Biochemist: What surface of the target does the binder cover?

Structural biologist: The target is a DUF3887 domain-containing protein from Flavobacteriales. The binder, a 70-residue helical miniprotein, lays its second and third helices across a patch of strands and neighbouring helices, rich in charged and aromatic side chains. All structures and changes in binding here come from computation, not measurement.

Biochemist: The target sequence is: MKYLALILFIFFGLGTQAQEIDTKAIDFVNKFYTAVVNHQEKKVIKCMDKGYRKEQIAFLDGNKDQFVNELFGGSDISTGKWVNLKLDEIDNIEIQDVFERGENEWEYIFHVKSGETVIEVPLTLRKSGKKFGFVGAVG

The binder starts as: SIPDEMRDALDELADLIDEFAAGAEDPEEVKEATEKKLFEIKRLFNRHPELQPYVPRYLALRAAFRQALD

Predicted complex (target, then binder):
């Protein structure tokens, strides 16, 4: 489980332009990868946009476990069925695609893996000033 | 009922995507509303396993929204 920092080498279609993109975004996504594959709930929460996570956790009456476990719901790429993977069930995540969705927003299409199950989970990376954070609801 | 809630949410999502694709006067407001609706529906799927028959429509609408964003 030590395929570390290879998100840098799995830039789907970004090519040479990826080297001119903010290296802090790359570092942040690698931090997210590490937090997820090591099942570090507190660190996963800290990778979510601050406003987003505060609002969603409050909506869930402070239930941080539920917040994290509901982040990883998506359609199974083989069956089309909706699956919600809990953090402790996730074996790996991989970037399938990245789309620019506005100024300082990028939609990451993750493949989230648990055994033979692979689900598509879109998360949007948002930059506010110098800080990055994912929002889980952009589609 | 939960199936009624899902059908209503999907109908509202479809209307928002149509408005966004047609060139809404305030496209950022409609985009944000659409994103919120996508999240509400995702939450319903996470909590209610019986809603599987609605997944294909959700995915088709999400794809339509992604095309409208391009």
């Amino acid at each position: 489980m030590k395929y570390l920092a290879l998100i840098l080498f799995i830039f789907f279609g970004l090519g040479t332009q990826a080297q001119e993109i903010d290296t802090k975004a790359i570092d942040f996504v690698n931090k997210f990868y590490t937090a997820v594959v090591n099942h570090q709930e507190k660190k996963v929460i800290k990778c979510m946009d601050k406003g987003y996570r505060k609002e969603q956790i409050a909506f869930l009456d402070g239930n941080k476990d539920q917040f994290v476990n509901e982040l990883f719901g998506g359609s199974d790429i083989s069956t089309g069925k909706w699956v919600n993977l809990k953090l402790d069930e996730i074996d790996n995540i991989e970037i399938q695609d990245v789309f620019e969705r506005g100024e300082n927003e990028w939609e990451y299409i993750f493949h989230v893996k648990s055994g033979e199950t692979v689900i598509e989970v879109p998360l949007t990376l948002r930059k506010s000033g110098k800080k990055f954070g994912f929002v889980g609801a952009v589609g | 009922s939960i199936p009624d809630e899902m059908r209503d949410a999907l109908d509202e999502l479809a209307d928002l995507i149509d408005e966004f694709a047609a060139g809404a006067e305030d496209p950022e407001e409609v985009k944000e509303a659409t994103e919120k609706k996508l999240f509400e529906i995702k939450r319903l799927f996470n909590r209610h396993p019986e809603l599987q028959p609605y997944v294909p429509r959700y995915l088709a609408l999400r794809a339509a929204f992604r095309q409208a964003l391009d």

The first round changes binder K to I at position 42 and R to Y at position 62. What happens?

Structural biologist: The pair is expected to reduce affinity sharply. Binder K42 hydrogen-bonds to the backbone of target L71, while binder R62 forms a salt bridge with target E120. Neither replacement is charged, but the variant cannot be placed reliably on the target, so its contacts are unknown.

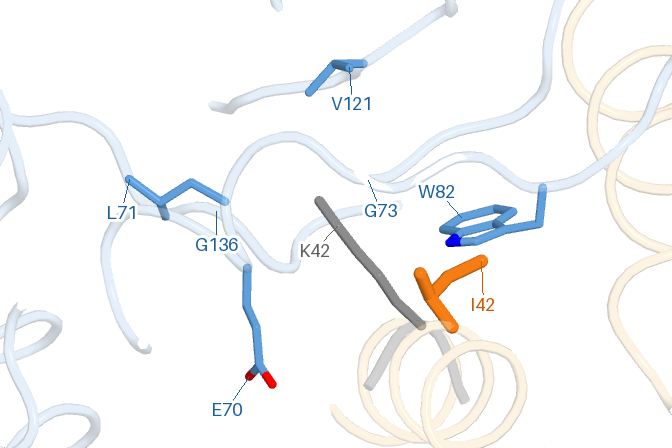
K to I at position 42, overlaid on the earlier pose near target L71, G73 and W82, with the old side chain gray, the new one orange and target residues blue. Only one of the repeated predictions is pictured each time, with dashes for its possible hydrogen bonds; a bond that most other predictions lack is treated as absent in the text.

Biochemist: What about A to E at position 63 with L to K at position 69?

Structural biologist: These are expected to enhance affinity, and they enter the working design. On helix 3, L69 rests against target R101; lysine sits near that like charge but pairs with target E107. Position 63 makes no lasting contact either way. The new salt bridge may help, though neither substitution is tested alone.

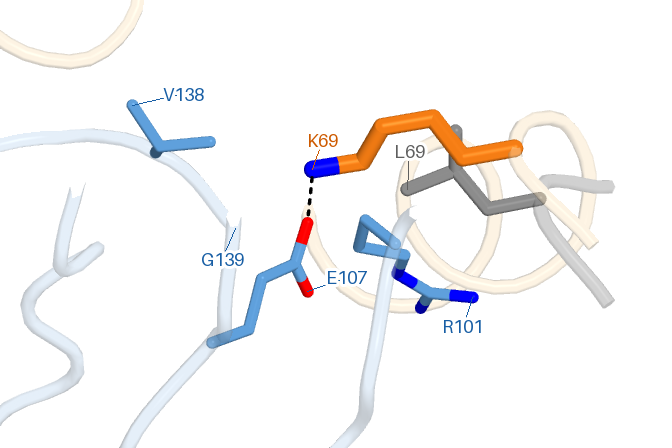
L to K at position 69, with target R101 and E107.

Biochemist: And Q to N at position 52 with R to A at position 66?

Structural biologist: A large reduction in affinity is expected. Asparagine keeps the hydrogen bond to the backbone of target W82 but no longer packs against that residue. Alanine gives up arginine's contacts with target F99, G139 and the R101 backbone. Both side chains may simply be too short.

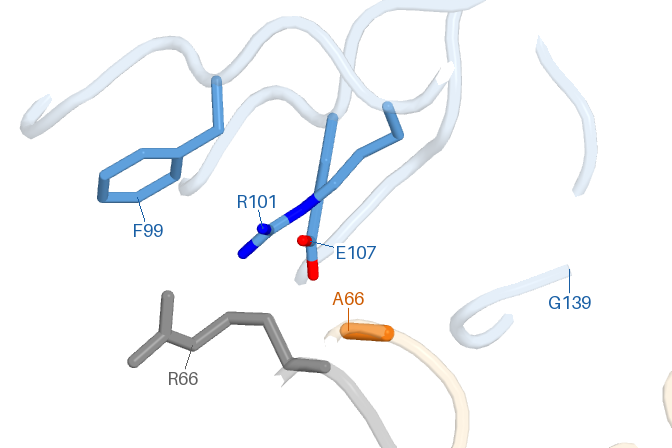
R to A at position 66, with target F99, R101 and G139.

Biochemist: Next comes F to G at position 39 with K to L at position 69.

Structural biologist: Expected affinity is essentially unchanged, so the working design stays. Glycine loses the ring's contact with target Q56, and leucine trades the salt bridge with target E107 for packing against R101. Either both changes matter little or they offset each other, which tempers the case for K69.

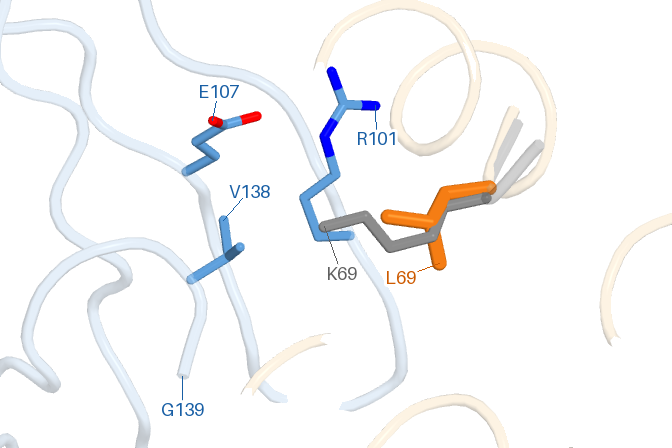
K to L at position 69, with target R101 and E107.

Biochemist: How do L to M at position 59 and D to L at position 70 fare?

Structural biologist: They are expected to reduce affinity. Methionine touches target S75 just as leucine does. In the binder's tail, however, D70 loses its salt bridge with target R101, and the link from binder K69 to target E107 also goes. Lost charge pairing is the likelier cause.

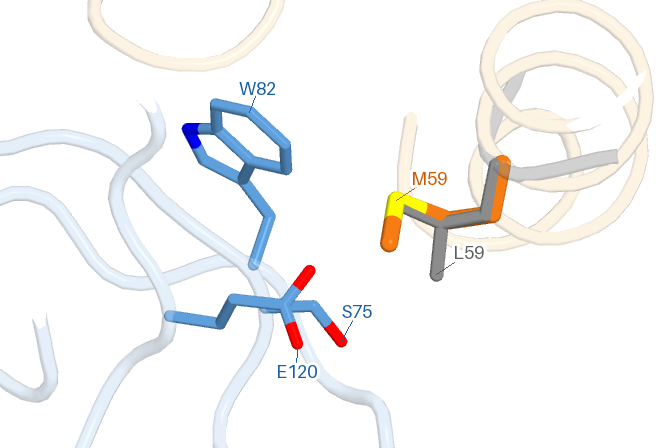
L to M at position 59, with target S75, W82 and E120.

Biochemist: And K to R at position 31 alone?

Structural biologist: That is expected to reduce affinity. Both residues reach from helix 2 to pair with target E105, so the local contact offers no explanation. Elsewhere, binder E35 loses a salt bridge with target R126, while binder R66 gains one with target E120.

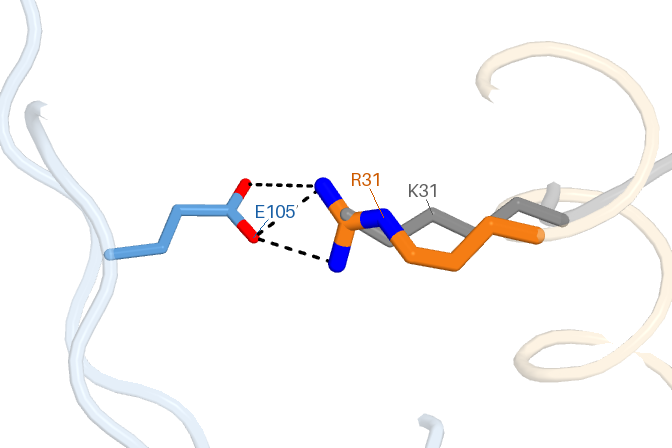
K to R at position 31, with target E105.

Biochemist: What does R to Q at position 47 do?

Structural biologist: Enhanced affinity is expected, and Q47 joins the working design. Arginine forms a salt bridge with target E70, whereas glutamine only grazes target Q66 and E70. Binder R43, which already pairs with that glutamate, now packs against it too. Perhaps a second arginine there is redundant.

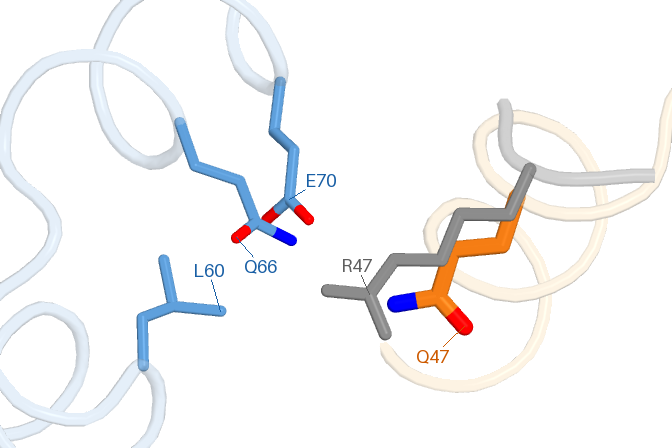
R to Q at position 47, with target Q66 and E70.

Biochemist: Then R to M at position 43 with Y to W at position 58?

Structural biologist: Together they are expected to reduce affinity greatly. Methionine lies against target F59, L60 and E70 but cannot reproduce arginine's hydrogen bond to Q56 or salt bridge with E70. Tryptophan, on helix 3, keeps tyrosine's contact with target W82 and adds A137. The added packing seems a poor exchange for polar bonds.

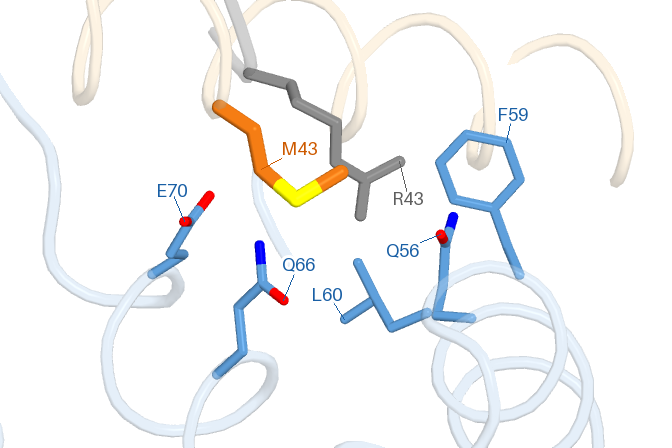
R to M at position 43, with target Q56, F59, L60 and E70.

Biochemist: What of E to R at position 35 with F to L at position 45?

Structural biologist: This round is expected to enhance affinity, and both substitutions are kept. Binder E35 pairs with target R126 but sits near the acidic E105. Arginine reverses that, pairing with target E105 and hydrogen-bonding to the G139 backbone, while binder E32 takes over target R126. Leucine preserves phenylalanine's contact with target W82. Better charge matching is plausible, although leucine may contribute.

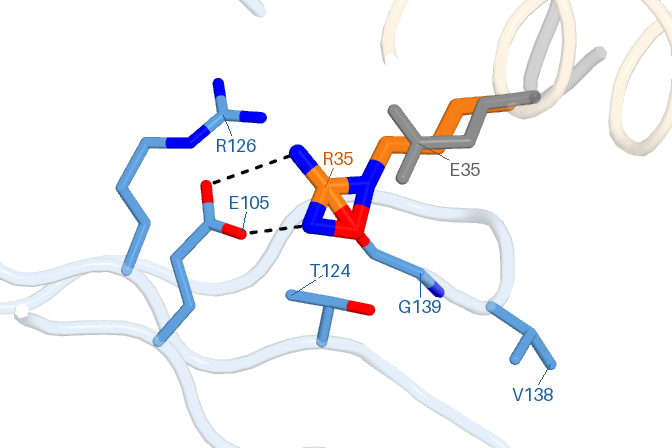
E to R at position 35, with target E105, R126 and G139.

Biochemist: How about K to Q at position 42 and R to D at position 66?

Structural biologist: Affinity is expected to fall steeply. Lysine hydrogen-bonds to the backbones of target L71 and G136; glutamine bonds to that of E70 instead. Aspartate turns arginine's salt bridge with target E107 into a meeting of like charges, probably repulsive, and loses contact with target F99.

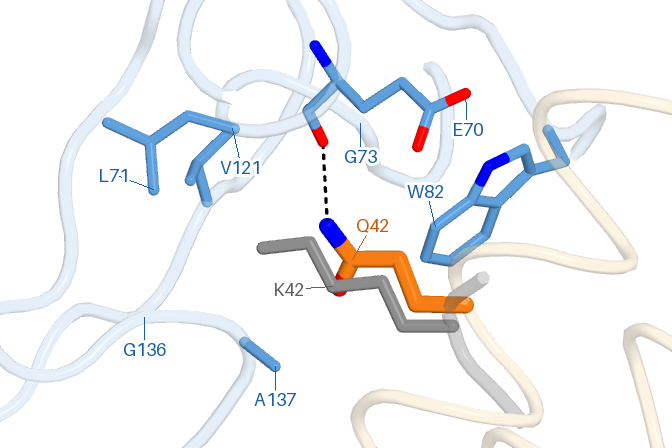
K to Q at position 42, with target E70, L71, W82 and G136.

Biochemist: And R to Q at position 43 with Y to F at position 58?

Structural biologist: The expectation is greatly reduced affinity. Glutamine hydrogen-bonds to target E70 but lacks the salt bridge and the contacts with Q56 and F59. Phenylalanine still meets target W82, which casts suspicion on position 43 without clearing the missing hydroxyl.

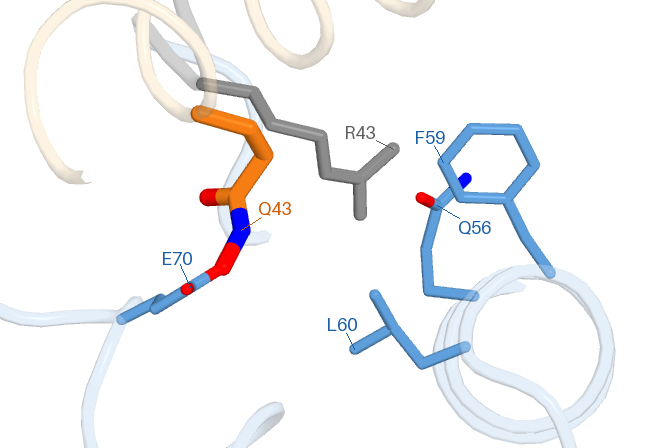
R to Q at position 43, with target Q56, F59 and E70.

Biochemist: Now E to D at position 12 with K to R at position 31?

Structural biologist: No appreciable change in affinity is expected, and neither is kept. Position 12, on helix 1, has no stable target contact. Arginine swaps lysine's salt bridge with target E105 for a hydrogen bond to the R101 backbone. In neither setting does it improve on lysine.

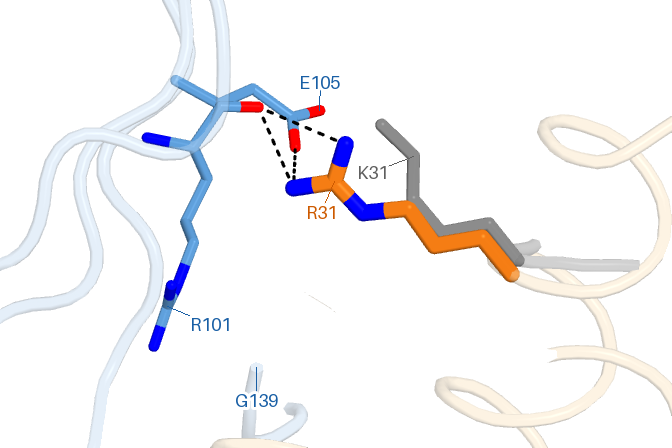
K to R at position 31, with target R101 and E105.

Biochemist: What follows from E to H at position 32?

Structural biologist: It is expected to reduce affinity. Glutamate pairs with target R126, while histidine only brushes target E55. As the sole substitution, it suggests that a negative charge is useful here.

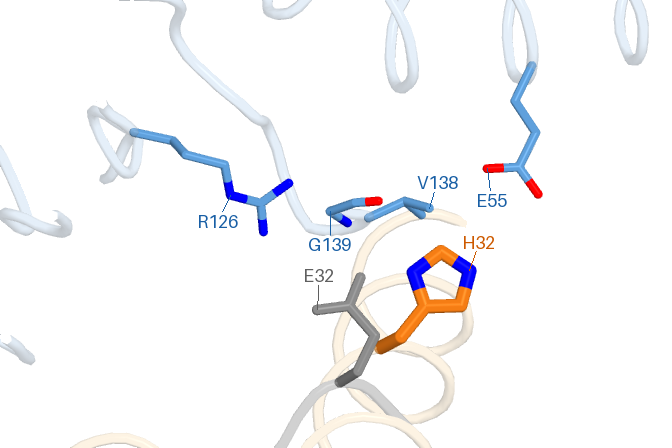
E to H at position 32, with target E55 and R126.

Biochemist: And R to P at position 43 with R to M at position 62?

Structural biologist: Expect much reduced affinity. Proline merely touches target E70, losing arginine's polar bonds, and may distort helix 2. Methionine retains the packing against target P122 and V138 but cannot pair with E120. Either loss could be responsible.

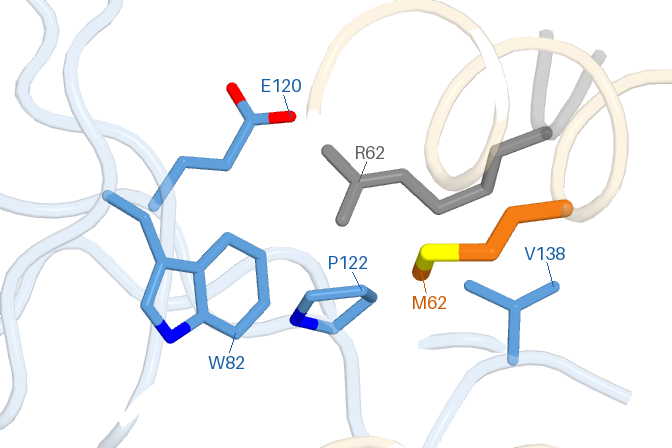
R to M at position 62, with target E120, P122 and V138.

Biochemist: What about L to F at position 38 with Y to F at position 54?

Structural biologist: Those are expected to reduce affinity. Binder L38 sits against target V138, but phenylalanine hardly reaches it, suggesting that the ring fits poorly. Position 54 has no persistent target contact in either form, though an effect on the binder's fold is possible.

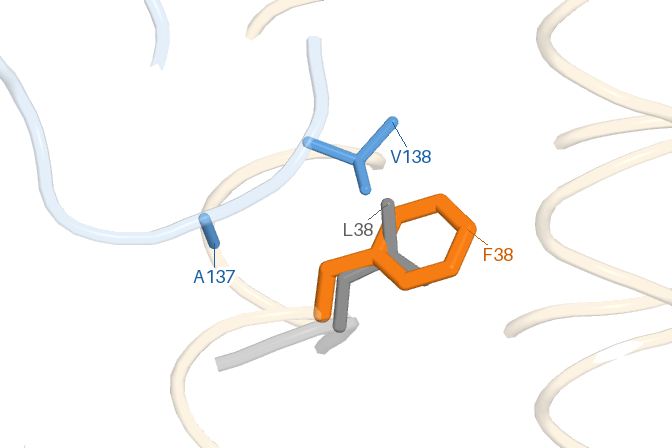
L to F at position 38, with target A137 and V138.

Biochemist: And R to K at both positions 62 and 66?

Structural biologist: A large drop in affinity is expected. K62 loses the salt bridge with target E120 and most of arginine's packing. K66 still pairs with target E107 but leaves F99. Charge alone seems insufficient; arginine's reach and flat head group probably matter.

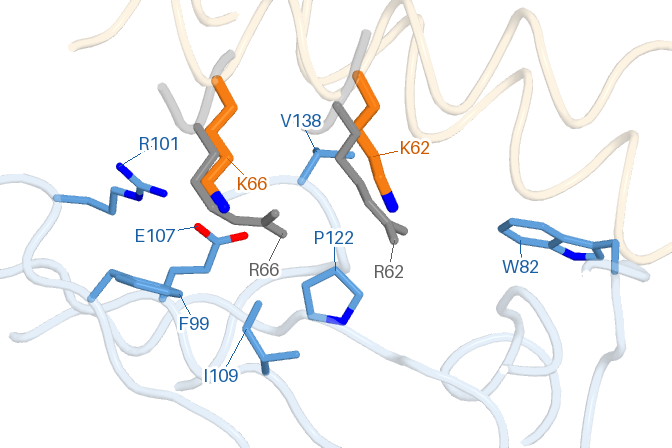
R to K at positions 62 and 66, with target F99, E107, P122 and V138.

Biochemist: Which design comes out best overall?

Structural biologist: The working design, carrying R35, L45, Q47, E63 and K69. It has a confidently modelled interface and is expected to enhance affinity greatly over the start.

Its sequence is: SIPDEMRDALDELADLIDEFAAGAEDPEEVKEATRKKLFEIKRLLNQHPELQPYVPRYLALREAFRQAKD

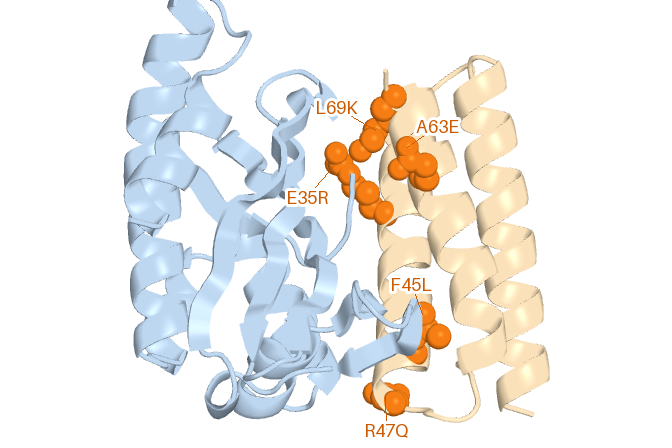
The final complex, with the target pale blue, the binder pale orange and side chains that differ from the start as orange spheres.

Biochemist: So what does this target want from a binder?

Structural biologist: The predictions favor long basic side chains at binder positions 42, 43, 62 and 66: lysine for the target backbone at L71 and G136, and arginines for target E70, E120 and E107, respectively. Every round altering one of these is predicted to reduce affinity greatly, though each involves two substitutions.

Around target W82, the models place the binder's nonpolar L45, V55 and Y58 and hydrogen-bonding N46 and Q52. They favor leucine at 38 against target V138 and glutamine over arginine at 47. Binder K31 and R35 complement target E105, while acidic binder residues at 32 and 70 meet target R126 and R101. They argue against shortening or neutralizing the four central basic residues, placing an acid beside target E107, or giving up their polar bonds for hydrophobic bulk.